# Fitting a nanobody to a mixed acidic and nonpolar surface on a DUF6697 domain

The target is a bacterial DUF6697 domain-containing protein, and the binder is a nanobody, a single antibody domain that reaches its target mainly through three loops, CDR1 to CDR3. The chosen site poses a mixed chemical problem. Acidic side chains invite positive charge or hydrogen bonds, while a neighboring patch of glycine, threonine and valine offers little to a charged group. Exposed backbone adds polar groups that a well-placed side chain can satisfy. A binder has to serve all three without letting one contact disturb another.

Target sequence: MFDKTKSYARKEIQELVGGEIQTYLPQKNKRILAGCFNRELNPDCPSQVQAGNAGKVTTKAELLISQPDNVFPVFIKPNESSRLYKYIGQYSCLGGTNEQSVLDQAESKSGRYGELSYVFDLQEVE

Starting binder sequence: QVQLQESGGGLVQAGGSLRLSCAASGSIRSNNARGWYRQAPGKQREFVAISIRDITNSAGSVKGRFTISRDNAKNTVYLQMNSLEPEDTAVYYCNVQQRFVQYWGQGTQVTVSA

Modelled complex:
């Protein structure tokens, strides 16, 4: 299905999994289809992801947290200027939180002070 | 700390209904995920339903039959179970997520006879 030795353009990911093209958590019919993360913004991804505080980004994080039985592919690009993602594996969401002490700790790692709504944890599934 | 107490389980015939309740003894925010899981004998615990803020979701096997709801004034989350089937027989556990800590109730037995 997905190849860990291959790099994927974001449009290519959208063609394979569906959903929106300009979001870190594309979805269709309220089901998250993939995680598309930027390592520069998320130094601890895929195991932990920092969601920004824009309304749509926040809603996507809450939607994913509401789907603990959802298994989805994760793709990571190394930085903002990269157009290519590497496939990392299949993941599920273990949960997430907006507790300020957790947000503060995550923000200190990424430098995204005052910019987060949630931090959520992912676990690789086979 | 959060302590959870389930109630409302019991024996019911197939096609029947039950309403489970889960009262919490701590402060739970609307953005804390709260949900229901179940475990049948010899099987792994499985997801049933979850509520976070105004979003709810349920497992495919119970979709359309089970509905999660909550009463924030009573610090209580509910599971309305309709059209029960023998395969729904399990111990049902209430769950709350707070600061990545999972809090669990003791469980309540639901038994659905043919």
């Amino acid at each position: 299905m997905f190849d860990k030795t291959k790099s994927y353009a974001r449009k290519e990911i959208q063609e394979l999994v569906g959903g929106e093209i300009q979001t870190y958590l594309p979805q269709k019919n309220k089901r998250i289809l993939a995680g598309c993360f930027n390592r520069e913004l998320n130094p601890d991804c895929p195991s932990q992801v920092q969601a920004g505080n824009a309304g749509k980004v926040t809603t996507k994080a809450e939607l994913l947290i509401s789907q603990p039985d959802n298994v989805f592919p994760v793709f990571i690009k190394p930085n903002e200027s990269s157009r290519l993602y590497k496939y990392i594996g299949q993941y599920s969401c273990l949960g997430g939180t907006n507790e300020q002490s957790v947000l503060d700790q995550a923000e200190s790692k990424s430098g995204r002070y005052g910019e987060l709504s949630y931090v959520f944890d992912l676990q690789e599934v086979e | 700390q959060v302590q959870l107490q389930e109630s409302g389980g019991g024996l019911v015939q197939a096609g029947g209904s039950l309403r489970l309740s889960c009262a919490a003894s701590g402060s739970i925010r609307s953005n804390n995920a709260r949900g229901w899981y179940r475990q049948a004998p010899g099987k792994q615990r499985e997801f049933v339903a979850i509520s976070i803020r105004d979003i709810t979701n349920s497992a495919g096997s119970v979709k359309g039959r089970f509905t999660i709801s909550r009463d924030n004034a009573k610090n209580t989350v509910y599971l309305q179970m309709n059209s029960l089937e023998p395969e729904d027989t399990a111990v049902y556990y209430c769950n709350v997520q707070q600061r990545f800590v999972q809090y669990w109730g003791q469980g309540t037995q639901v038994t659905v006879s043919a």

Residues are numbered sequentially along each chain, not by an antibody scheme. The structures and the outcomes alike are computed; no experiment has yet checked any of them.

## The starting interface

In the starting model, binder CDR1 residues R29 and N31 hydrogen-bond to target N98, and R29 also forms a salt bridge with target E99. In CDR2, I50 and N57 meet target S66, I52 lies against E62, I65 and Y118, and R53 pairs with E62. In CDR3, R99 pairs with E99, F100 covers the patch around G96, T97 and V102, and Q102 hydrogen-bonds to the backbone of L94. Framework residue F47 rests on P68 and D69. This design is the first current lead.

## CDR1 and CDR3 along the target strands

The first candidate carries N31K+R53H, one mutation in CDR1 and one in CDR2. Predicted binding is essentially unchanged, and the current lead stays. K31 loses the hydrogen bond to target N98 but still touches it and adds Y118. H53 keeps its contact with E62 without the salt bridge. The new contact may offset the lost polar ones, though the pair cannot show how the effects divide.

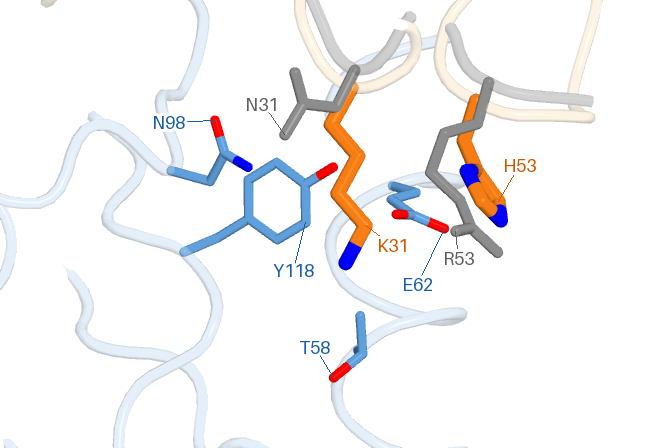
Close-up of N31K+R53H near target residues E62, N98 and Y118, with the old side chains gray, the new ones orange and the target's residues blue. In every panel, a dashed line is a polar contact in that particular model; the text follows the consensus of the predictions, so the two can differ.

The next candidate combines R29L in CDR1 with F100H in CDR3. It scores level with the current lead, which is retained. L29 gives up the hydrogen bond to N98 and the salt bridge with E99, keeping only packing against E99. H100 contacts V102 alone, where F100 spanned much of the patch. Such losses might be expected to cost more; the contacts do not explain the even result.

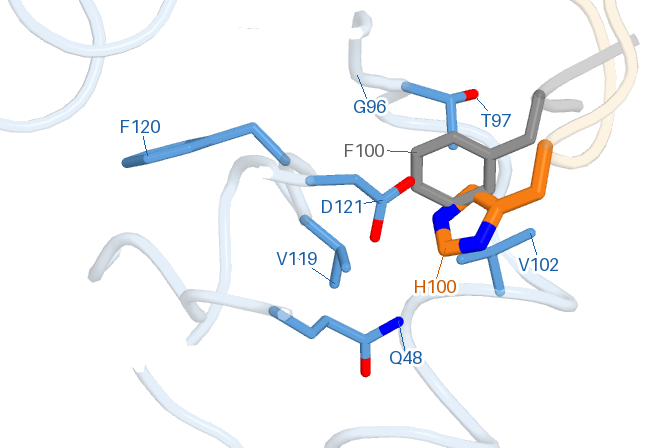
Close-up of F100H beside target residues G96, T97, V102 and D121.

Q97R+F100D changes two CDR3 positions. The pair is predicted to diminish binding severely, so the current lead stands. Q97 had only slight contact with I65 and the L94–G96 strand, whereas F100 filled the patch. The model finds no dependable placement for the variant, so its new contacts cannot be read. An acidic side chain near target D121 probably suits the site poorly, but R97 may share the blame.

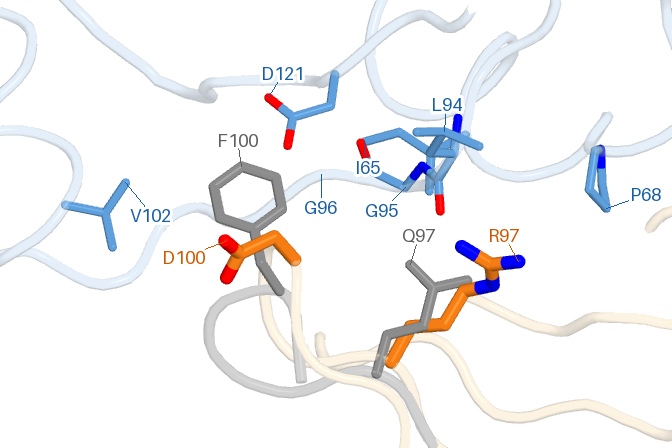
Close-up of Q97R+F100D, laid onto the earlier design's pose, near target residues L94, G96, V102 and D121.

N31L+I52Q places a nonpolar side chain in CDR1 and a polar one in CDR2. It scores far below the current lead and is set aside. N31 had bonded to N98, and I52 had rested on E62, I65 and Y118. No reliable pose emerges to show what replaces those contacts. The swap plausibly mismatches polarity at both places, but neither mutation is tested alone here.

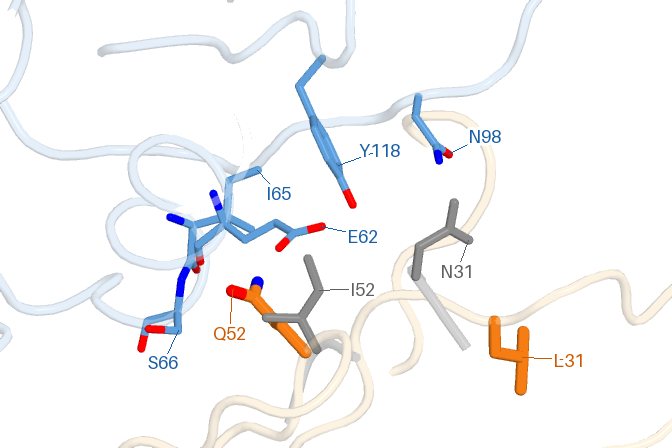
Close-up of N31L+I52Q, laid onto the earlier design's pose, near target residues E62, I65, N98 and Y118.

F100L is a single mutation at the CDR3 patch. Predicted binding is much stronger, and this candidate becomes the current lead. L100 keeps the contacts with target G96, T97, V102 and D121 but gives up those F100 made with V119 and F120. Fewer neighbors are touched, yet the score rises, which suggests that a compact, flexible nonpolar side chain suits this patch better than a broad aromatic ring.

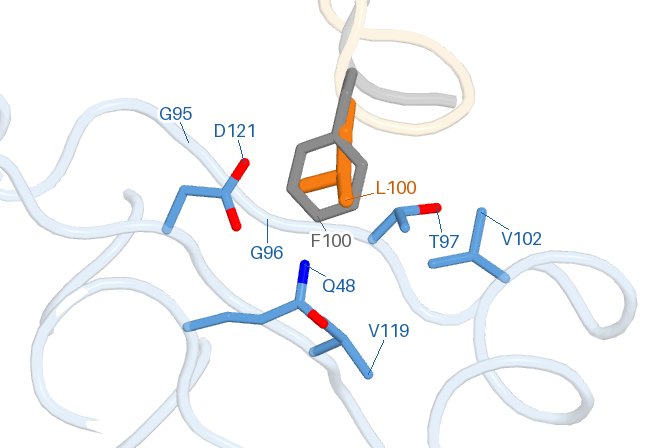
Close-up of F100L with target residues G96, T97, V102 and D121.

R34M+Q102H pairs a CDR1 position with one in CDR3. The two together are predicted to boost binding, and both are carried forward. Residue 34 has no steady contact with the target before or after the change. H102 preserves the side-chain hydrogen bond to the backbone of L94 that Q102 made. The listed contacts are therefore the same and do not explain the gain, nor can it be assigned to either mutation.

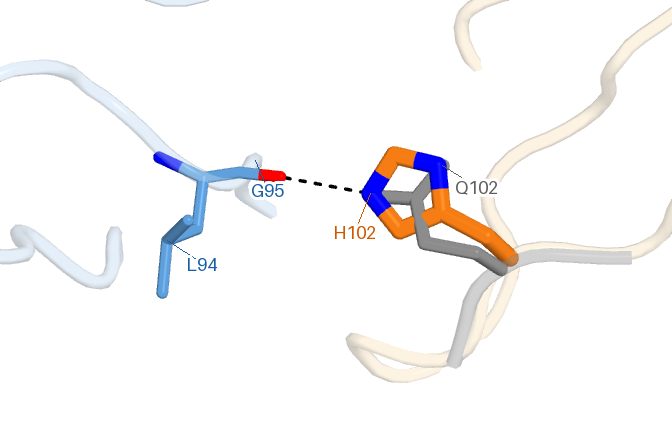
Close-up of Q102H beside target residues L94 and G95.

## CDR1 and CDR2 around the acidic helix

R53Y+N57D alters two CDR2 positions. It is expected to hurt binding badly, leaving the current lead in place. Y53 still packs against E62 and gains a hydrogen bond to N98, but loses the salt bridge. D57 loses the hydrogen bond to the S66 backbone and keeps only glancing contact with S66 and Q67. Elsewhere, R29 loses its bond to N98, and I52 its contacts with I65 and Y118. This wider loosening fits the drop, but the pair does not identify its source.

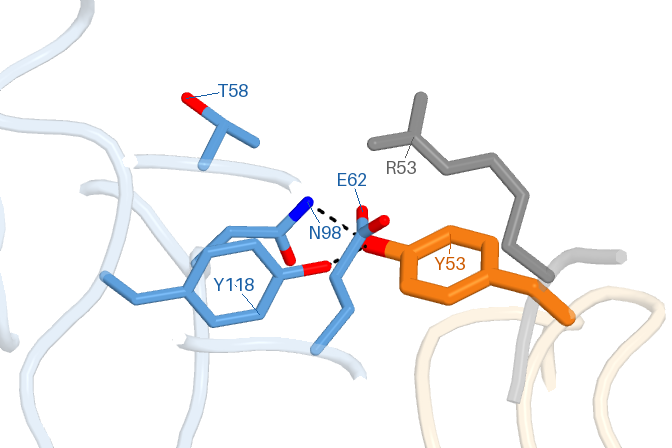
Close-up of R53Y near target residues E62, N98 and Y118.

N31Q+R53S revisits the CDR1 and CDR2 positions facing N98 and E62. The candidate scores above the current lead and replaces it. Q31 still packs on N98 but no longer hydrogen-bonds to it. S53 exchanges the salt bridge with E62 for a hydrogen bond. A full positive charge at position 53 thus appears unnecessary, although the improvement belongs to the pair.

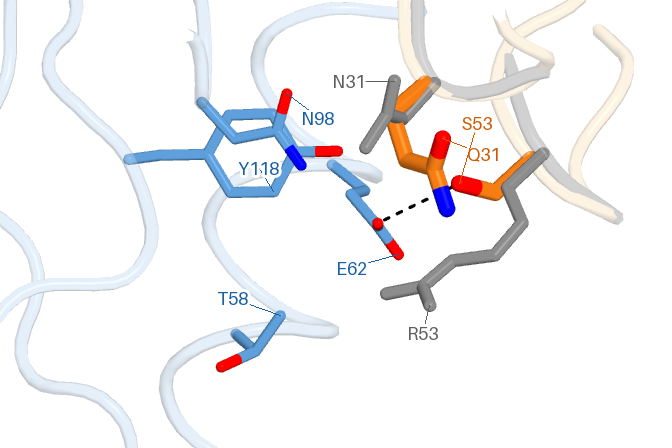
Close-up of N31Q+R53S near target residues E62, N98 and Y118.

## The CDR3 patch

L100K puts a charged side chain where CDR3 meets the glycine-rich strand. Predicted binding is weaker, and the mutation is not kept. K100 still packs on T97 and V102 and forms a salt bridge with D121, but it loses contact with G96. The new ionic contact does not make up the difference, perhaps because placing a charge against this largely nonpolar patch carries its own cost.

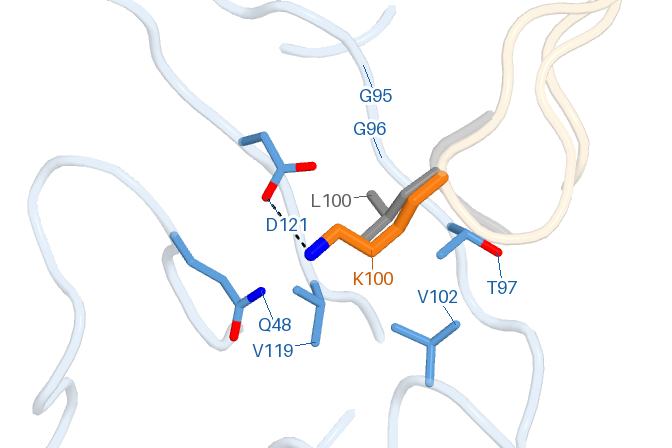
Close-up of L100K with target residues G96, T97, V102 and D121.

I52L+L100Q joins a CDR2 change to one in CDR3. The combination is predicted to diminish binding, and the current lead is unchanged. L52 retains E62 and I65 but loses Y118. Q100 gains a hydrogen bond to D121, keeps T97 and V102, and loses G96. N57 also stops packing on S66, and R99 on V102. Swapping nonpolar contact for polarity at position 100 may contribute, but the I52L change is not separated from it.

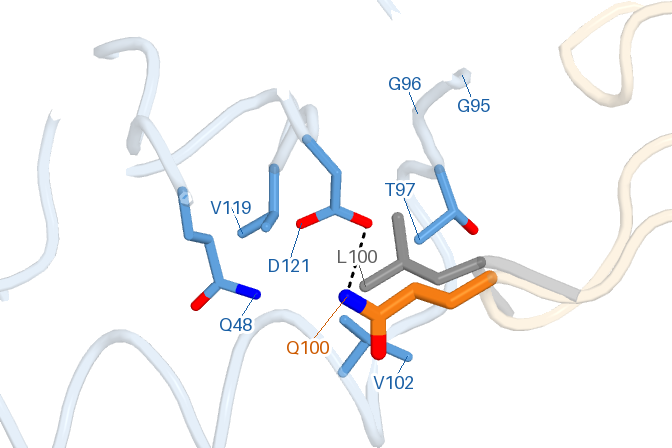
Close-up of L100Q with target residues G96, T97, V102 and D121.

N32V+L100F changes CDR1 and returns an aromatic ring to CDR3. It falls far below the current lead and is dropped. N32 had hydrogen-bonded to E99; V32 instead packs on T97. F100 covers more of the patch, reaching G95, V119 and F120 as well. I52 and S53 gain some packing, but R29 loses its bond to N98, Q31 its contact there, and R99 its contact with V102. Replacing a polar side chain beside E99 with a nonpolar one is a plausible cost, though the ring may contribute too.

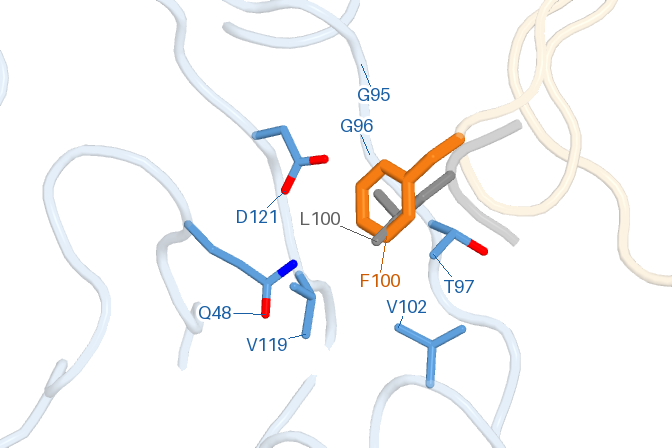
Close-up of L100F with target residues G96, T97, V102 and D121.

## The CDR2 ridge

I50V trims a nonpolar side chain in CDR2. Predicted binding holds steady, so the current lead remains. V50 packs on S66 just as I50 did. The two side chains are alike in character, which probably explains why the smaller one serves equally well.

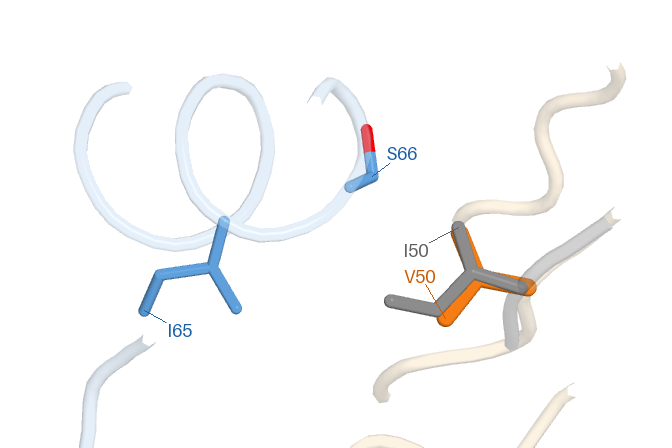
Close-up of I50V near target residues I65 and S66.

A33V+I50Q combines a CDR1 change with a polar replacement in CDR2. It is predicted to bind far more weakly, and neither mutation is kept. V33 makes only slight contact with I65 and G96, little more than A33 did with I65. Q50 hydrogen-bonds to the backbone of I65 and packs on P68, but leaves S66. N57 also loses its hydrogen bond to the S66 backbone. One new polar contact may not repay that disruption, and the cause remains shared between the two changes.

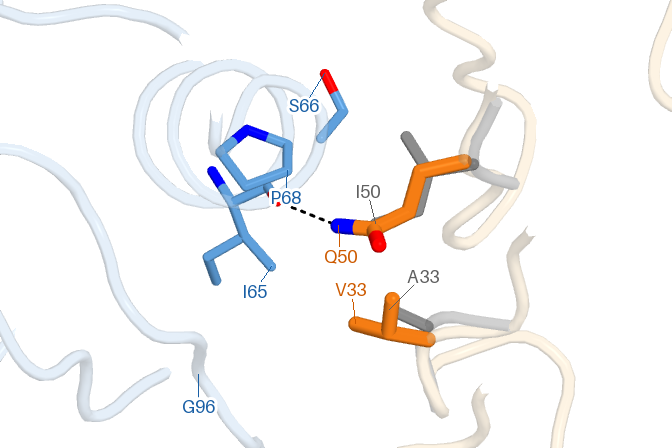
Close-up of A33V+I50Q near target residues I65, S66, P68 and G96.

I55K introduces a positive charge in CDR2 facing the acidic helix. The score is about level with that of the current lead, which stays. K55 keeps packing on E62 and L63, adds T59 and forms a salt bridge with E62. Nearby, I50 gains P68, while I52 gains S66 and loses E62. The favorable charge pairing may be balanced by these shifts.

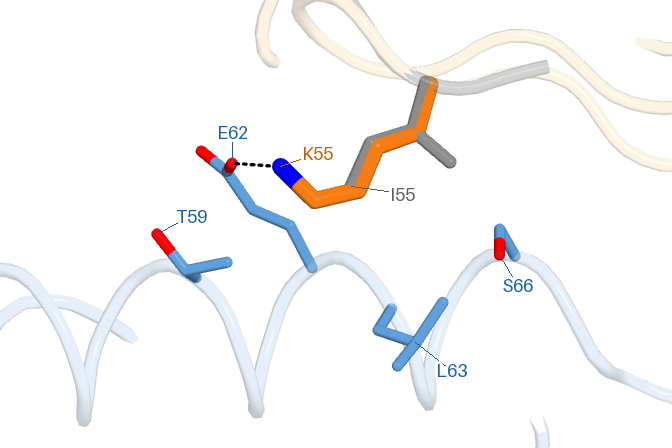
Close-up of I55K near target residues T59, E62, L63 and S66.

I50V+I52W alters two neighboring CDR2 positions. The pair is expected to hurt binding greatly, and the current lead is kept. In that lead, I50 rests on S66, and I52 on E62, I65 and Y118. The variant settles into no trustworthy pose, so its contacts stay unknown. Because I50V alone is neutral, the large tryptophan is the likelier problem, unless the harm needs both changes.

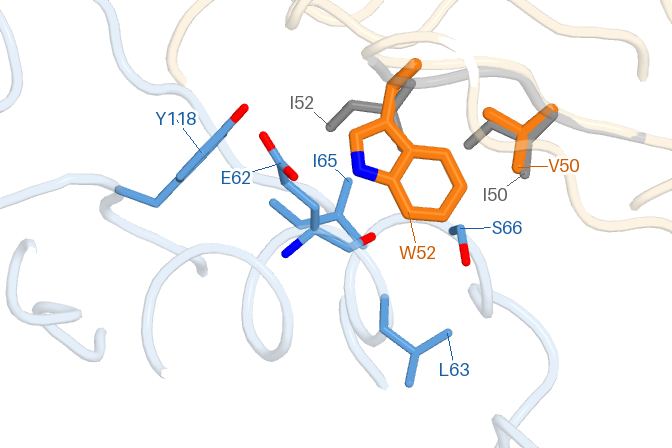
Close-up of I50V+I52W, laid onto the earlier design's pose, near target residues E62, I65, S66 and Y118.

## Charge, bulk and the outer contacts

R99D reverses the charge of a CDR3 residue beside target E99. Predicted binding is nearly the same, and the current lead is retained. D99 loses the salt bridge and the contact with V102, and sits close to a like charge. It still packs on E99, to which its backbone now hydrogen-bonds, and L100 gains V119. These gains may offset the repulsion, so the arginine's charge does not look essential.

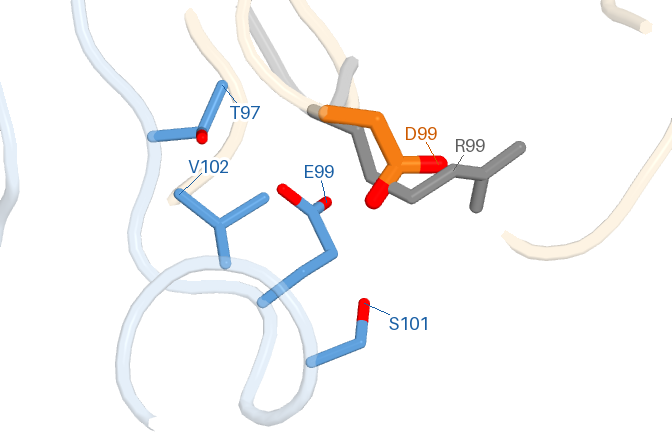
Close-up of R99D near target residues T97, E99, S101 and V102.

S53V+L100F pairs a nonpolar CDR2 change with the aromatic ring in CDR3. It scores below the current lead and is rejected. V53 packs on E62 but cannot keep the side-chain hydrogen bond S53 made. F100 again spreads to G95, V119 and F120. Q31 gains Y118, while N32 loses its bond to E99 and R99 its contact with V102. Lost polarity opposite E62 may matter, but the two mutations cannot be told apart.

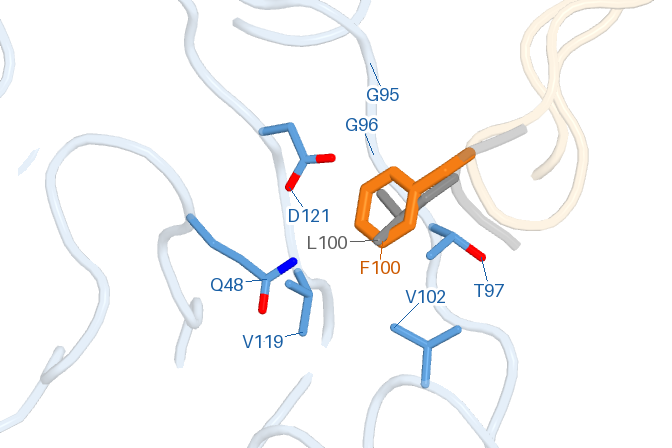
Close-up of L100F, from the S53V+L100F candidate, with target residues G96, T97, V102 and D121.

I52W tests the large aromatic side chain in CDR2 by itself. Predicted binding is far weaker, and the current lead stands. W52 touches the same E62, I65 and Y118 as I52. The losses lie around it: R29 no longer bonds to N98, Q31 no longer packs there, and S53 loses its bond to E62. The added bulk probably disturbs these neighbors.

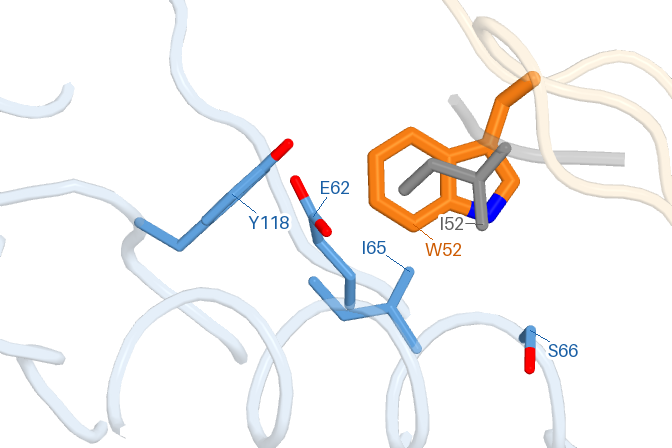
Close-up of I52W near target residues E62, I65, S66 and Y118.

A59V enlarges a small side chain at the edge of CDR2. The change makes no real difference to predicted binding, and the current lead is kept. Both A59 and V59 only graze D69, so a minor effect is unsurprising.

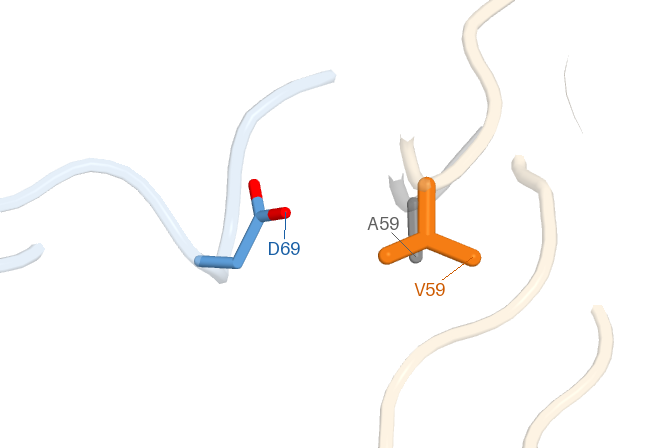
Close-up of A59V near target residue D69.

## The assembled interface

The best design overall is the lead established by N31Q+R53S. It also carries F100L and R34M+Q102H, and its predicted binding is far stronger than that of the starting design.

Best binder sequence: QVQLQESGGGLVQAGGSLRLSCAASGSIRSQNAMGWYRQAPGKQREFVAISISDITNSAGSVKGRFTISRDNAKNTVYLQMNSLEPEDTAVYYCNVQQRLVHYWGQGTQVTVSA

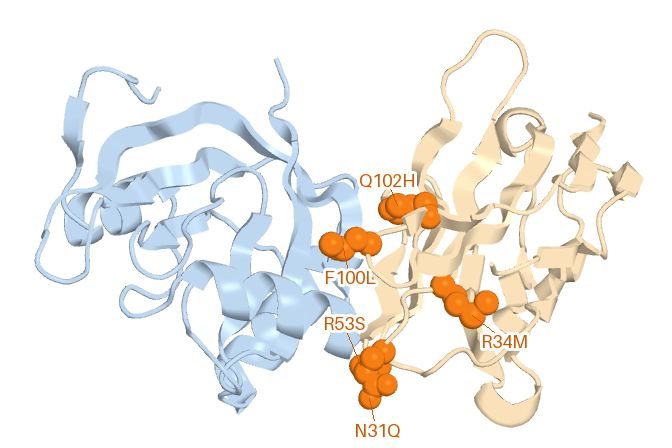
The whole final complex, with the target pale blue, the binder pale orange and the side chains that differ from the start shown as orange spheres.

## What this target wants from a binder

The predictions favor a compact nonpolar side chain at binder position 100, against target G96, T97 and V102. Leucine scores far above phenylalanine in the one direct comparison, and lysine is worse than leucine despite its salt bridge with D121. Glutamine and aspartate appear only in weaker pairs, so their own effects are less certain.

At position 52, isoleucine suits the surface formed by E62, I65 and Y118. Tryptophan is the clearest thing to avoid, since it hurts the prediction on its own. Leucine and glutamine there remain unresolved. Position 50 accepts isoleucine or valine, while glutamine is doubtful.

Polar contacts need fit more than maximum charge. Serine at position 53 can hydrogen-bond to E62, and lysine at 55 is tolerated but brings no predicted gain. N57, bonded to the S66 backbone, and N32, bonded to E99, are sensible to keep, though their replacements were tested only in pairs. Arginine at 99 is not indispensable. Histidine at 102 keeps the bond to the L94 backbone, but its separate benefit is unknown. Overall, the predictions favor a small nonpolar CDR3 contact, a modestly sized CDR2 ridge and neutral polar groups that leave their neighbors undisturbed.